The starting design is a 63-residue helical minibinder directed at a DUF86 domain-containing protein from Coriobacteriia. Every structure and binding outcome described here is computed, not measured.

Target sequence: MSAKATDLARIQEMFDLITETQGQIERLGITEERFKRPATDADRLFSEAIMNRVLRVTEEAGSLSDEALAHYEFERRAIKGVRNRLAHAYGDVDTDIVWDVVQGDFPKLLEGCQAYCDDLGLELESARR

Starting design: MRSRVRHFLRIIAINPRKFPEAARIARRVLDGEASEEDRREIRRFAKEEFQFSEDDAEEALRP

Computed backbone of the complex, before any changes:
């Protein structure tokens, strides 16, 4: 695929991952306490799934071309901040960092995905219900 | 179909103002209803509008 088509596909993937994760946290009633200190096997699996979602989102974001990132100065700084925080976790994913990414950086990344497509005159497919 | 290609086609399909014919064809590809003509046209579109190589257009847009 071309670089432009790859960037658009990554942005749609990020949009899907972020909105799906936010929706699942809401529907399952996952609180910060349940995420950081899971008491049941189900809650431990939920916490691992959320960590995986954060890692996938940051990988997609970090793989965007410099052209796509440079076009939205604020969105690039948010993405870079997420990667830097996770990179400092030294092999173990810190649950405080992961939760902060979900609560703080996911909304900013979502806005960045939307802003990039808006500037190109494109819409993203939304499946959130 | 590869996940990246599916996401690319989703963006084409929901933007008919930007891609009048390609959006309809992309939707048919996504729904598994594309003819051989449809697949030929979407490969041409990918090469011309999104600079896919001939190899990428052939492989990436195959069912």
């Amino acid at each position: 695929m071309s670089a432009k088509a790859t960037d658009l596909a990554r942005i749609q993937e990020m949009f899907d991952l972020i909105t799906e994760t936010q929706g699942q946290i809401e529907r399952l009633g996952i609180t910060e306490e349940r995420f950081k200190r899971p008491a049941t096997d189900a809650d431990r699996l939920f916490s691992e799934a959320i960590m995986n979602r954060v890692l996938r989102v940051t990988e997609e974001a970090g793989s965007l071309s410099d052209e796509a990132l440079a076009h939205y100065e604020f969105e690039r700084r948010a993405i870079k901040g997420v990667r830097n925080r996770l990179a400092h976790a030294y092999g173990d994913v810190d649950t405080d960092i992961v939760w902060d990414v979900v609560q703080g950086d996911f909304p900013k990344l979502l806005e960045g995905c939307q802003a990039y497509c808006d500037d190109l005159g494109l819409e993203l497919e939304s499946a959130r219900r | 179909m590869r996940s990246r290609v599916r996401h690319f086609l989703r963006i084409i399909a929901i933007n008919p103002r930007k891609f009048p014919e390609a959006a309809r064809i992309a939707r048919r590809v996504l729904d598994g209803e594309a003819s051989e003509e449809d697949r030929r046209e979407i490969r041409r579109f990918a090469k011309e509008e999104f600079q896919f190589s001939e190899d990428d257009a052939e492989e990436a847009l195959r069912p």

The binder's first helix lies against a helix near the target's N-terminus, with binder His7, Phe8 and Ile11 covering target Ala5, Leu8, Ala9, Gln12 and Glu13. The following binder loop meets the target segment from Leu120 to Glu123, while binder Arg10 and Arg27 pair with nearby target Glu125. Binder Phe50, Phe52 and Asp56 gather around the target's first few residues. This design is the current lead at the outset, and each variant is made from the current lead and judged against it.

For binding to the target, A46L is predicted to be harmful. Neither alanine nor leucine keeps a lasting contact with the target from this position in the binder's third helix. Elsewhere, binder Arg10 gives up its salt bridge to target Glu125 and meets Ser126 and Ala127 instead. The larger side chain may act indirectly, by shifting how the binder sits. Ala46 stays.

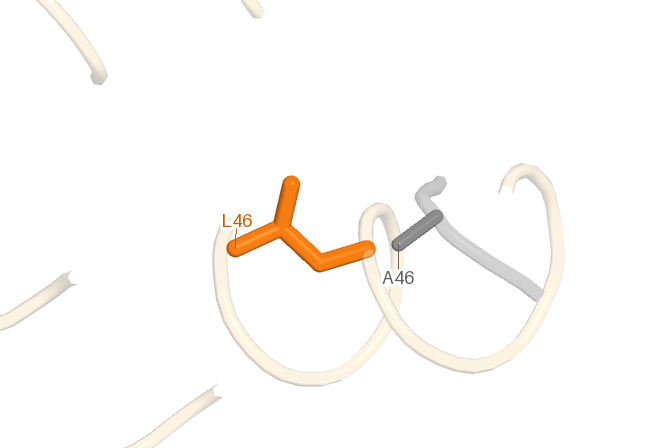
Close-up of A46L, with the old side chain in gray and the new one in orange; target residues, blue in these views, are too distant to appear here. The close-ups each come from a single predicted structure, whose polar contacts are dashed; the text goes by what most predictions agree on, which may be fewer bonds.

Predicted affinity after V5I stands above that of the current lead. In the binder's first helix, Val5 only grazes target Met1, whereas isoleucine rests against it. The extra carbon probably helps by extending a nonpolar surface toward the methionine. V5I is carried forward.

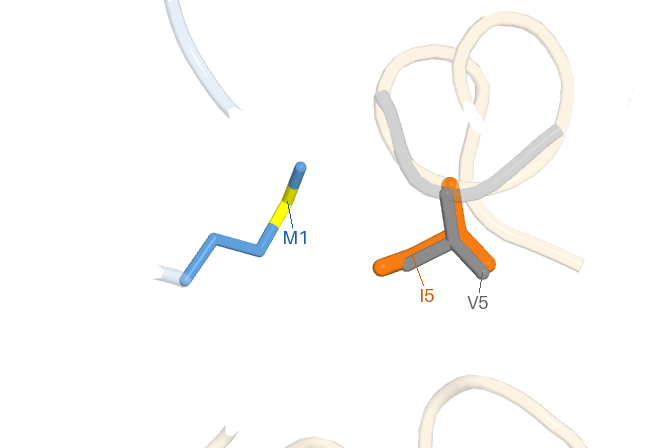
Close-up of V5I with target Met1.

The binder with R10N is expected to underperform the current lead by a wide margin. From the first helix, binder Arg10 lies along target Gln12 and forms salt bridges with Asp16 and Glu125, linking two separate stretches of the target. With asparagine, the binder cannot be placed reliably. A short, neutral amide presumably lacks both the reach and the charge for these acids. Arg10 is kept.

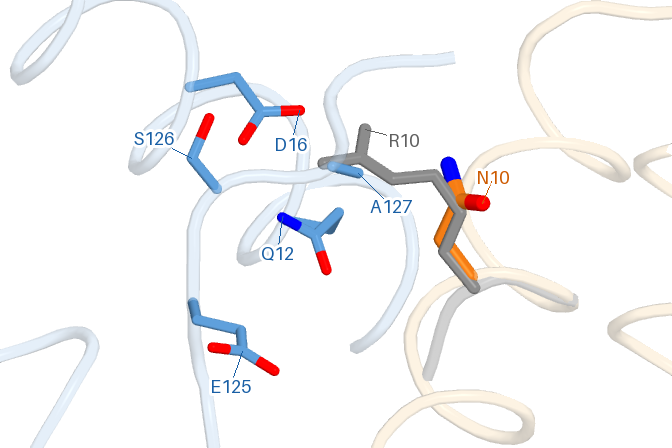
Close-up of R10N with target Gln12, Asp16 and Glu125.

With I11F, the modelled binder appears to bind the target much less tightly. Binder Ile11, on the first helix, sits against target Gln12 and Leu124. The phenylalanine variant yields no trustworthy arrangement of the complex, so a poor fit for the rigid ring is only a possible cause. The current lead is unchanged.

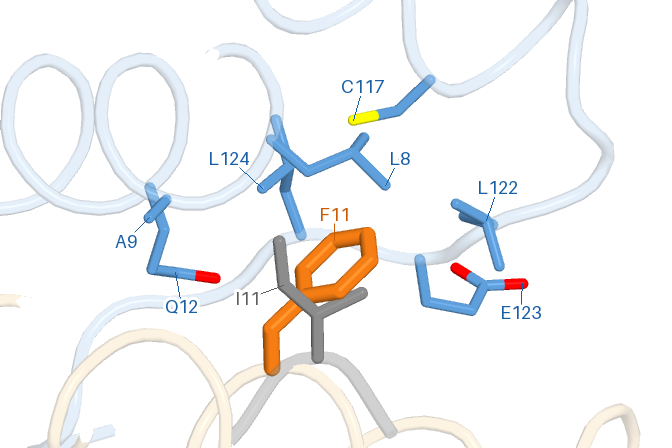
Close-up of I11F with target residues including Leu8, Gln12 and Leu124.

K18F is predicted to be very harmful to binding. In the loop after the first helix, binder Lys18 hydrogen-bonds to the backbone of target Leu120 and runs alongside Gly121 and Leu122. The variant has no dependable placement. Lysine suits the exposed backbone at the end of a helix, and a ring that cannot donate the same hydrogen bond is probably a poor replacement. Lys18 remains.

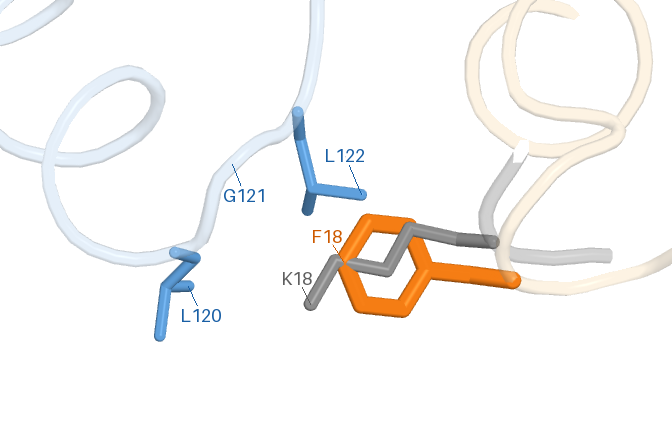
Close-up of K18F with target Leu120, Gly121 and Leu122.

Computed affinity after F8V rises above that of the current lead. On the binder's first helix, Phe8 touches target Met1 and Ala5, while valine touches only Ala5. Hydrogen bonds appear from binder His7 to target Glu13, and from the binder's Phe50 backbone and Gln51 to target Ser2. Some contacts lapse, including that of binder Ile5 with target Met1. A smaller side chain may let neighboring polar groups settle more favorably. F8V joins V5I in the current lead.

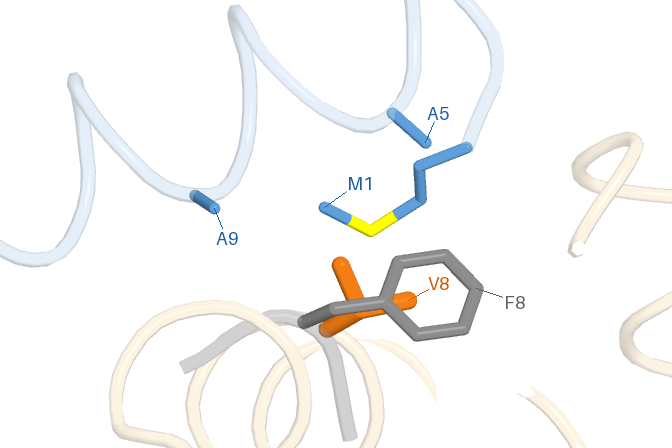
Close-up of F8V with target Met1, Ala5 and Ala9.

The binder with R4E is predicted to outbind the current lead. Near the start of the first helix, binder Arg4 touches target Met1 and Ala9 and forms a salt bridge with Glu60, but it also lies close to the target's own Arg10. Glutamate keeps only the Met1 contact. Relief of the repulsion between positive charges plausibly outweighs the lost salt bridge, a reason to check all the charges around an ion pair. R4E is adopted.

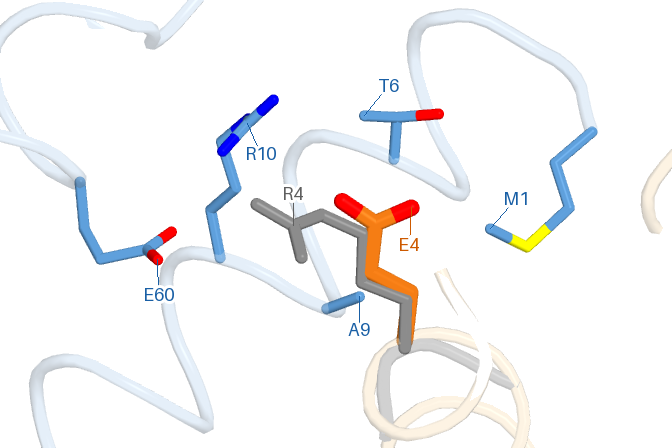
Close-up of R4E with target Met1, Ala9, Arg10 and Glu60.

With A46L, now made in this updated background, the modelled binder appears to bind far less tightly. Position 46 still has no persistent target contact. Binder Ile14 gains a contact with target Leu124, but binder Arg10 and Arg27 both lose their salt bridges to target Glu125. Both A46L variants thus disturb pairing with the same glutamate, which suggests a cost transmitted through the binder's fold. Alanine is retained.

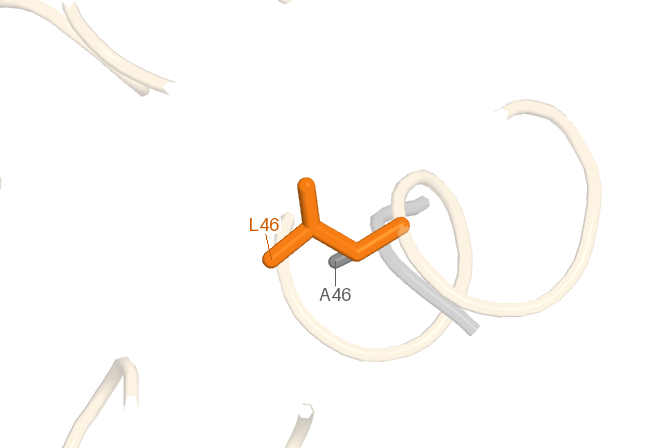
Close-up of A46L, with no target residue near enough to be drawn.

For binding to the target, D55E is predicted to be essentially inconsequential. At this position in the binder's fourth helix, neither aspartate nor glutamate engages the target consistently. The substitution preserves the charge, and the added length apparently finds no partner. The current lead keeps Asp55.

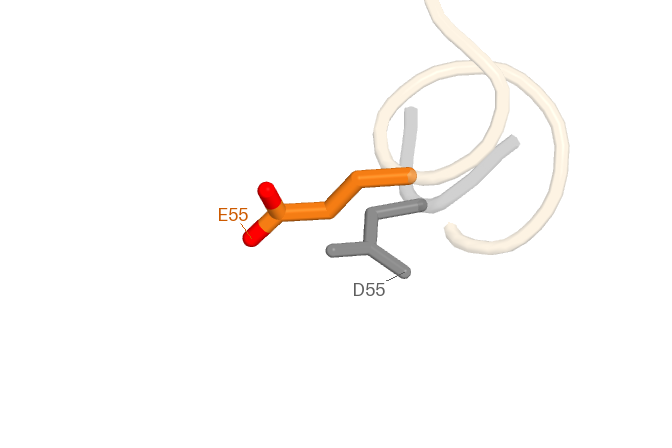
Close-up of D55E, with no target residue close enough to show.

Predicted affinity after I11F, repeated in the current lead, stands far below that of the isoleucine version. Here binder Ile11 contacts target Leu8 and Leu124. Phenylalanine keeps both and adds target Gln12 and Cys117, while binder Ile14 picks up target Leu124. These gains do not explain the result. Taken together, the two I11F variants suggest that the ring fits this site poorly, however much it touches. Ile11 stays.

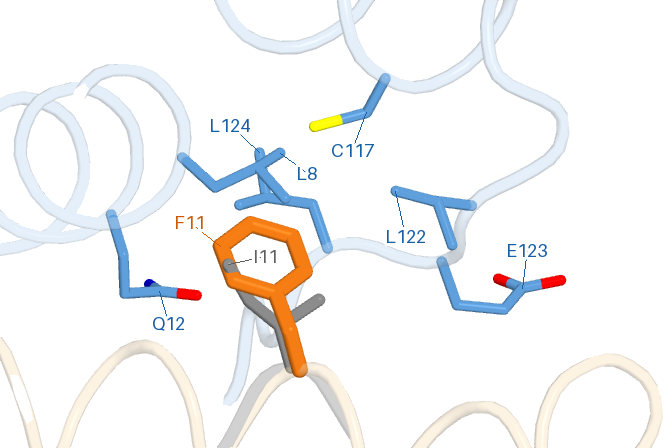
Close-up of I11F with target Leu8, Gln12, Cys117 and Leu124.

The binder with F52L is expected to underperform the current lead. Binder Phe52, in the loop between the third and fourth helices, leans on target Met1, and leucine does too. Nearby, however, binder Val8 loses touch with target Ala5. Aromatic rings pair well with methionine, and the broad ring may support this corner of the interface better than a smaller side chain. The substitution is dropped.

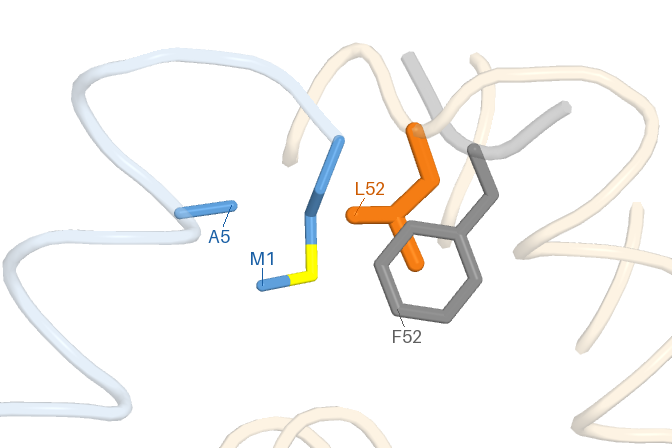
Close-up of F52L with target Met1 and Ala5.

With F50W, the binder is predicted to hold the target much less tightly. Binder Phe50, in the third helix, makes backbone hydrogen bonds with target Ser2 and rests on Ala5. Tryptophan preserves these and also reaches target Leu8, so the contacts leave the decline unexplained. The larger ring may be hard to accommodate. Phe50 is kept.

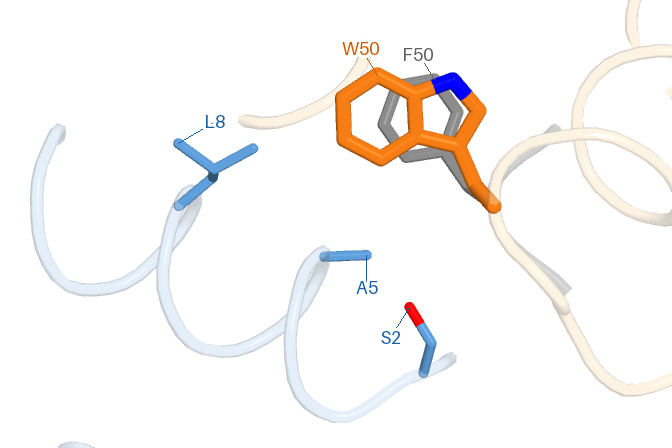
Close-up of F50W with target Ser2, Ala5 and Leu8.

H7R is computed to be strongly harmful to binding. On the first helix, binder His7 nestles among target Ala9, Gln12 and Glu13 and hydrogen-bonds to the glutamate. The arginine variant cannot be positioned with any certainty. Although a positive charge looks attractive near target Glu13 and Asp16, the site may depend on histidine's compact shape. His7 remains.

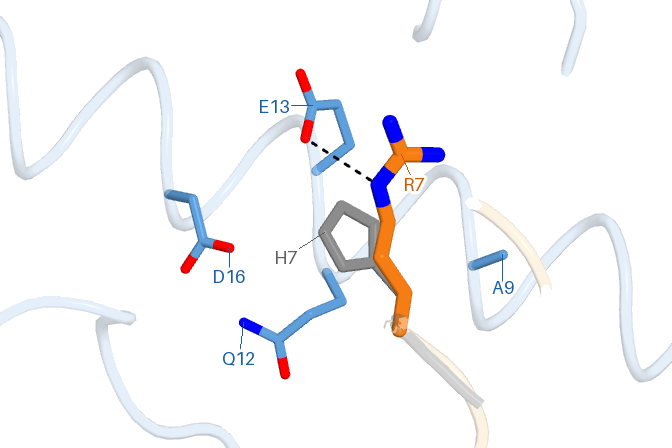
Close-up of H7R with target Ala9, Gln12, Glu13 and Asp16.

Modelled affinity after N15A falls far below that of the current lead. Binder Asn15, in the loop after the first helix, lies against target Leu122 and Glu123 and hydrogen-bonds to the Glu123 backbone. With alanine, no reliable binding arrangement emerges. A methyl group cannot make that bond, which probably helps to align the loop with the target. The substitution is set aside.

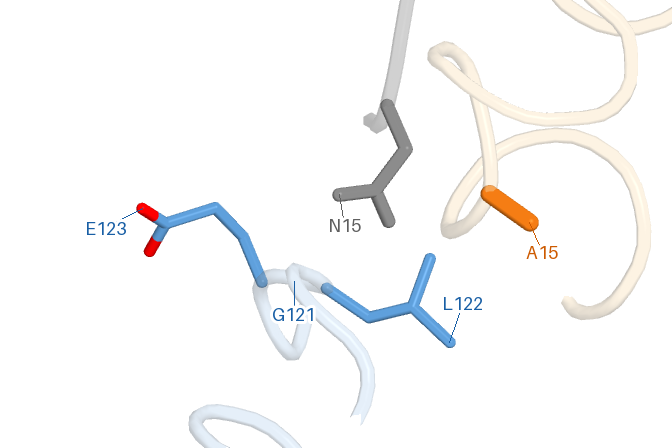
Close-up of N15A, with the variant laid onto the earlier design's pose beside target Gly121, Leu122 and Glu123.

The binder with F52T is predicted to fall far short of the current lead. Threonine keeps the binder loop in contact with target Met1 and adds a hydrogen bond to the Ser2 backbone. In exchange, binder Phe50 loses its backbone-to-backbone bond with target Ser2, binder Gln51 no longer rests on that serine, and binder Asp56 loses its bond to the target Met1 backbone. As with F52L, removing the ring seems to unsettle the surrounding contacts. Phe52 stays.

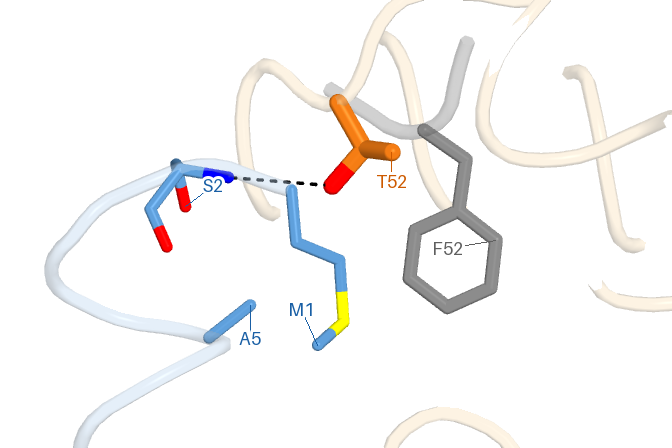
Close-up of F52T with target Met1, Ser2 and Ala5.

With D56E, the modelled binder appears to bind the target more tightly. From the fourth helix, binder Asp56 hydrogen-bonds to the backbone of target Met1. Glutamate retains that bond and also lies against the methionine. The same lengthening makes little difference at position 55, but here the added methylene probably helps because the target is within reach. D56E is carried forward.

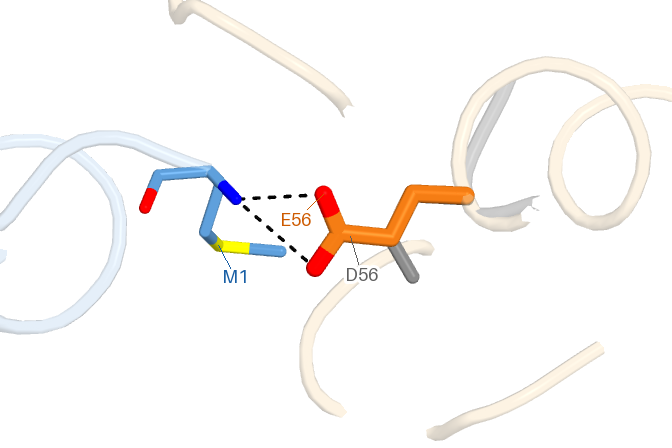
Close-up of D56E with target Met1.

The best design of the series combines R4E, V5I, F8V and D56E. It is predicted to bind far better than the starting design, and its interface is modelled with confidence.

Final design: MRSEIRHVLRIIAINPRKFPEAARIARRVLDGEASEEDRREIRRFAKEEFQFSEDEAEEALRP

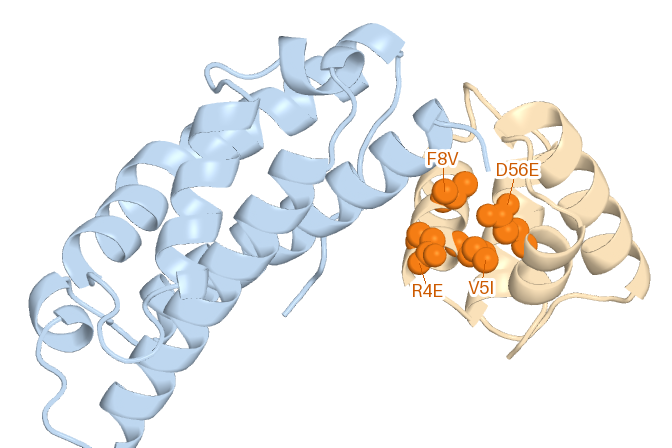
The whole final complex, with the target in pale blue, the binder in pale orange and the side chains that differ from the start as orange spheres.

Against this target, the predictions favor a binder with well-placed polar anchors: His7 for target Glu13, Arg10 for target Asp16 and Glu125, and Asn15 and Lys18 for the target backbone at Glu123 and Leu120. Binder Arg27 also pairs with target Glu125, although no variant substitutes it. Along the binder's first helix, they favor branched aliphatic side chains, with isoleucine at 5 and 11 and valine at 8, and glutamate over arginine at 4, near the target's Arg10. Around the target's N-terminus, they favor phenylalanine at binder positions 50 and 52 and glutamate at 56.

The predictions argue against phenylalanine at binder positions 8, 11 and 18, extra bulk at 7, 46 and 50, and smaller side chains that give up the charge at 10, the hydrogen bond at 15 or the ring at 52. A side chain that fits and leaves the polar anchors intact is expected to serve better than one that merely touches more of the target.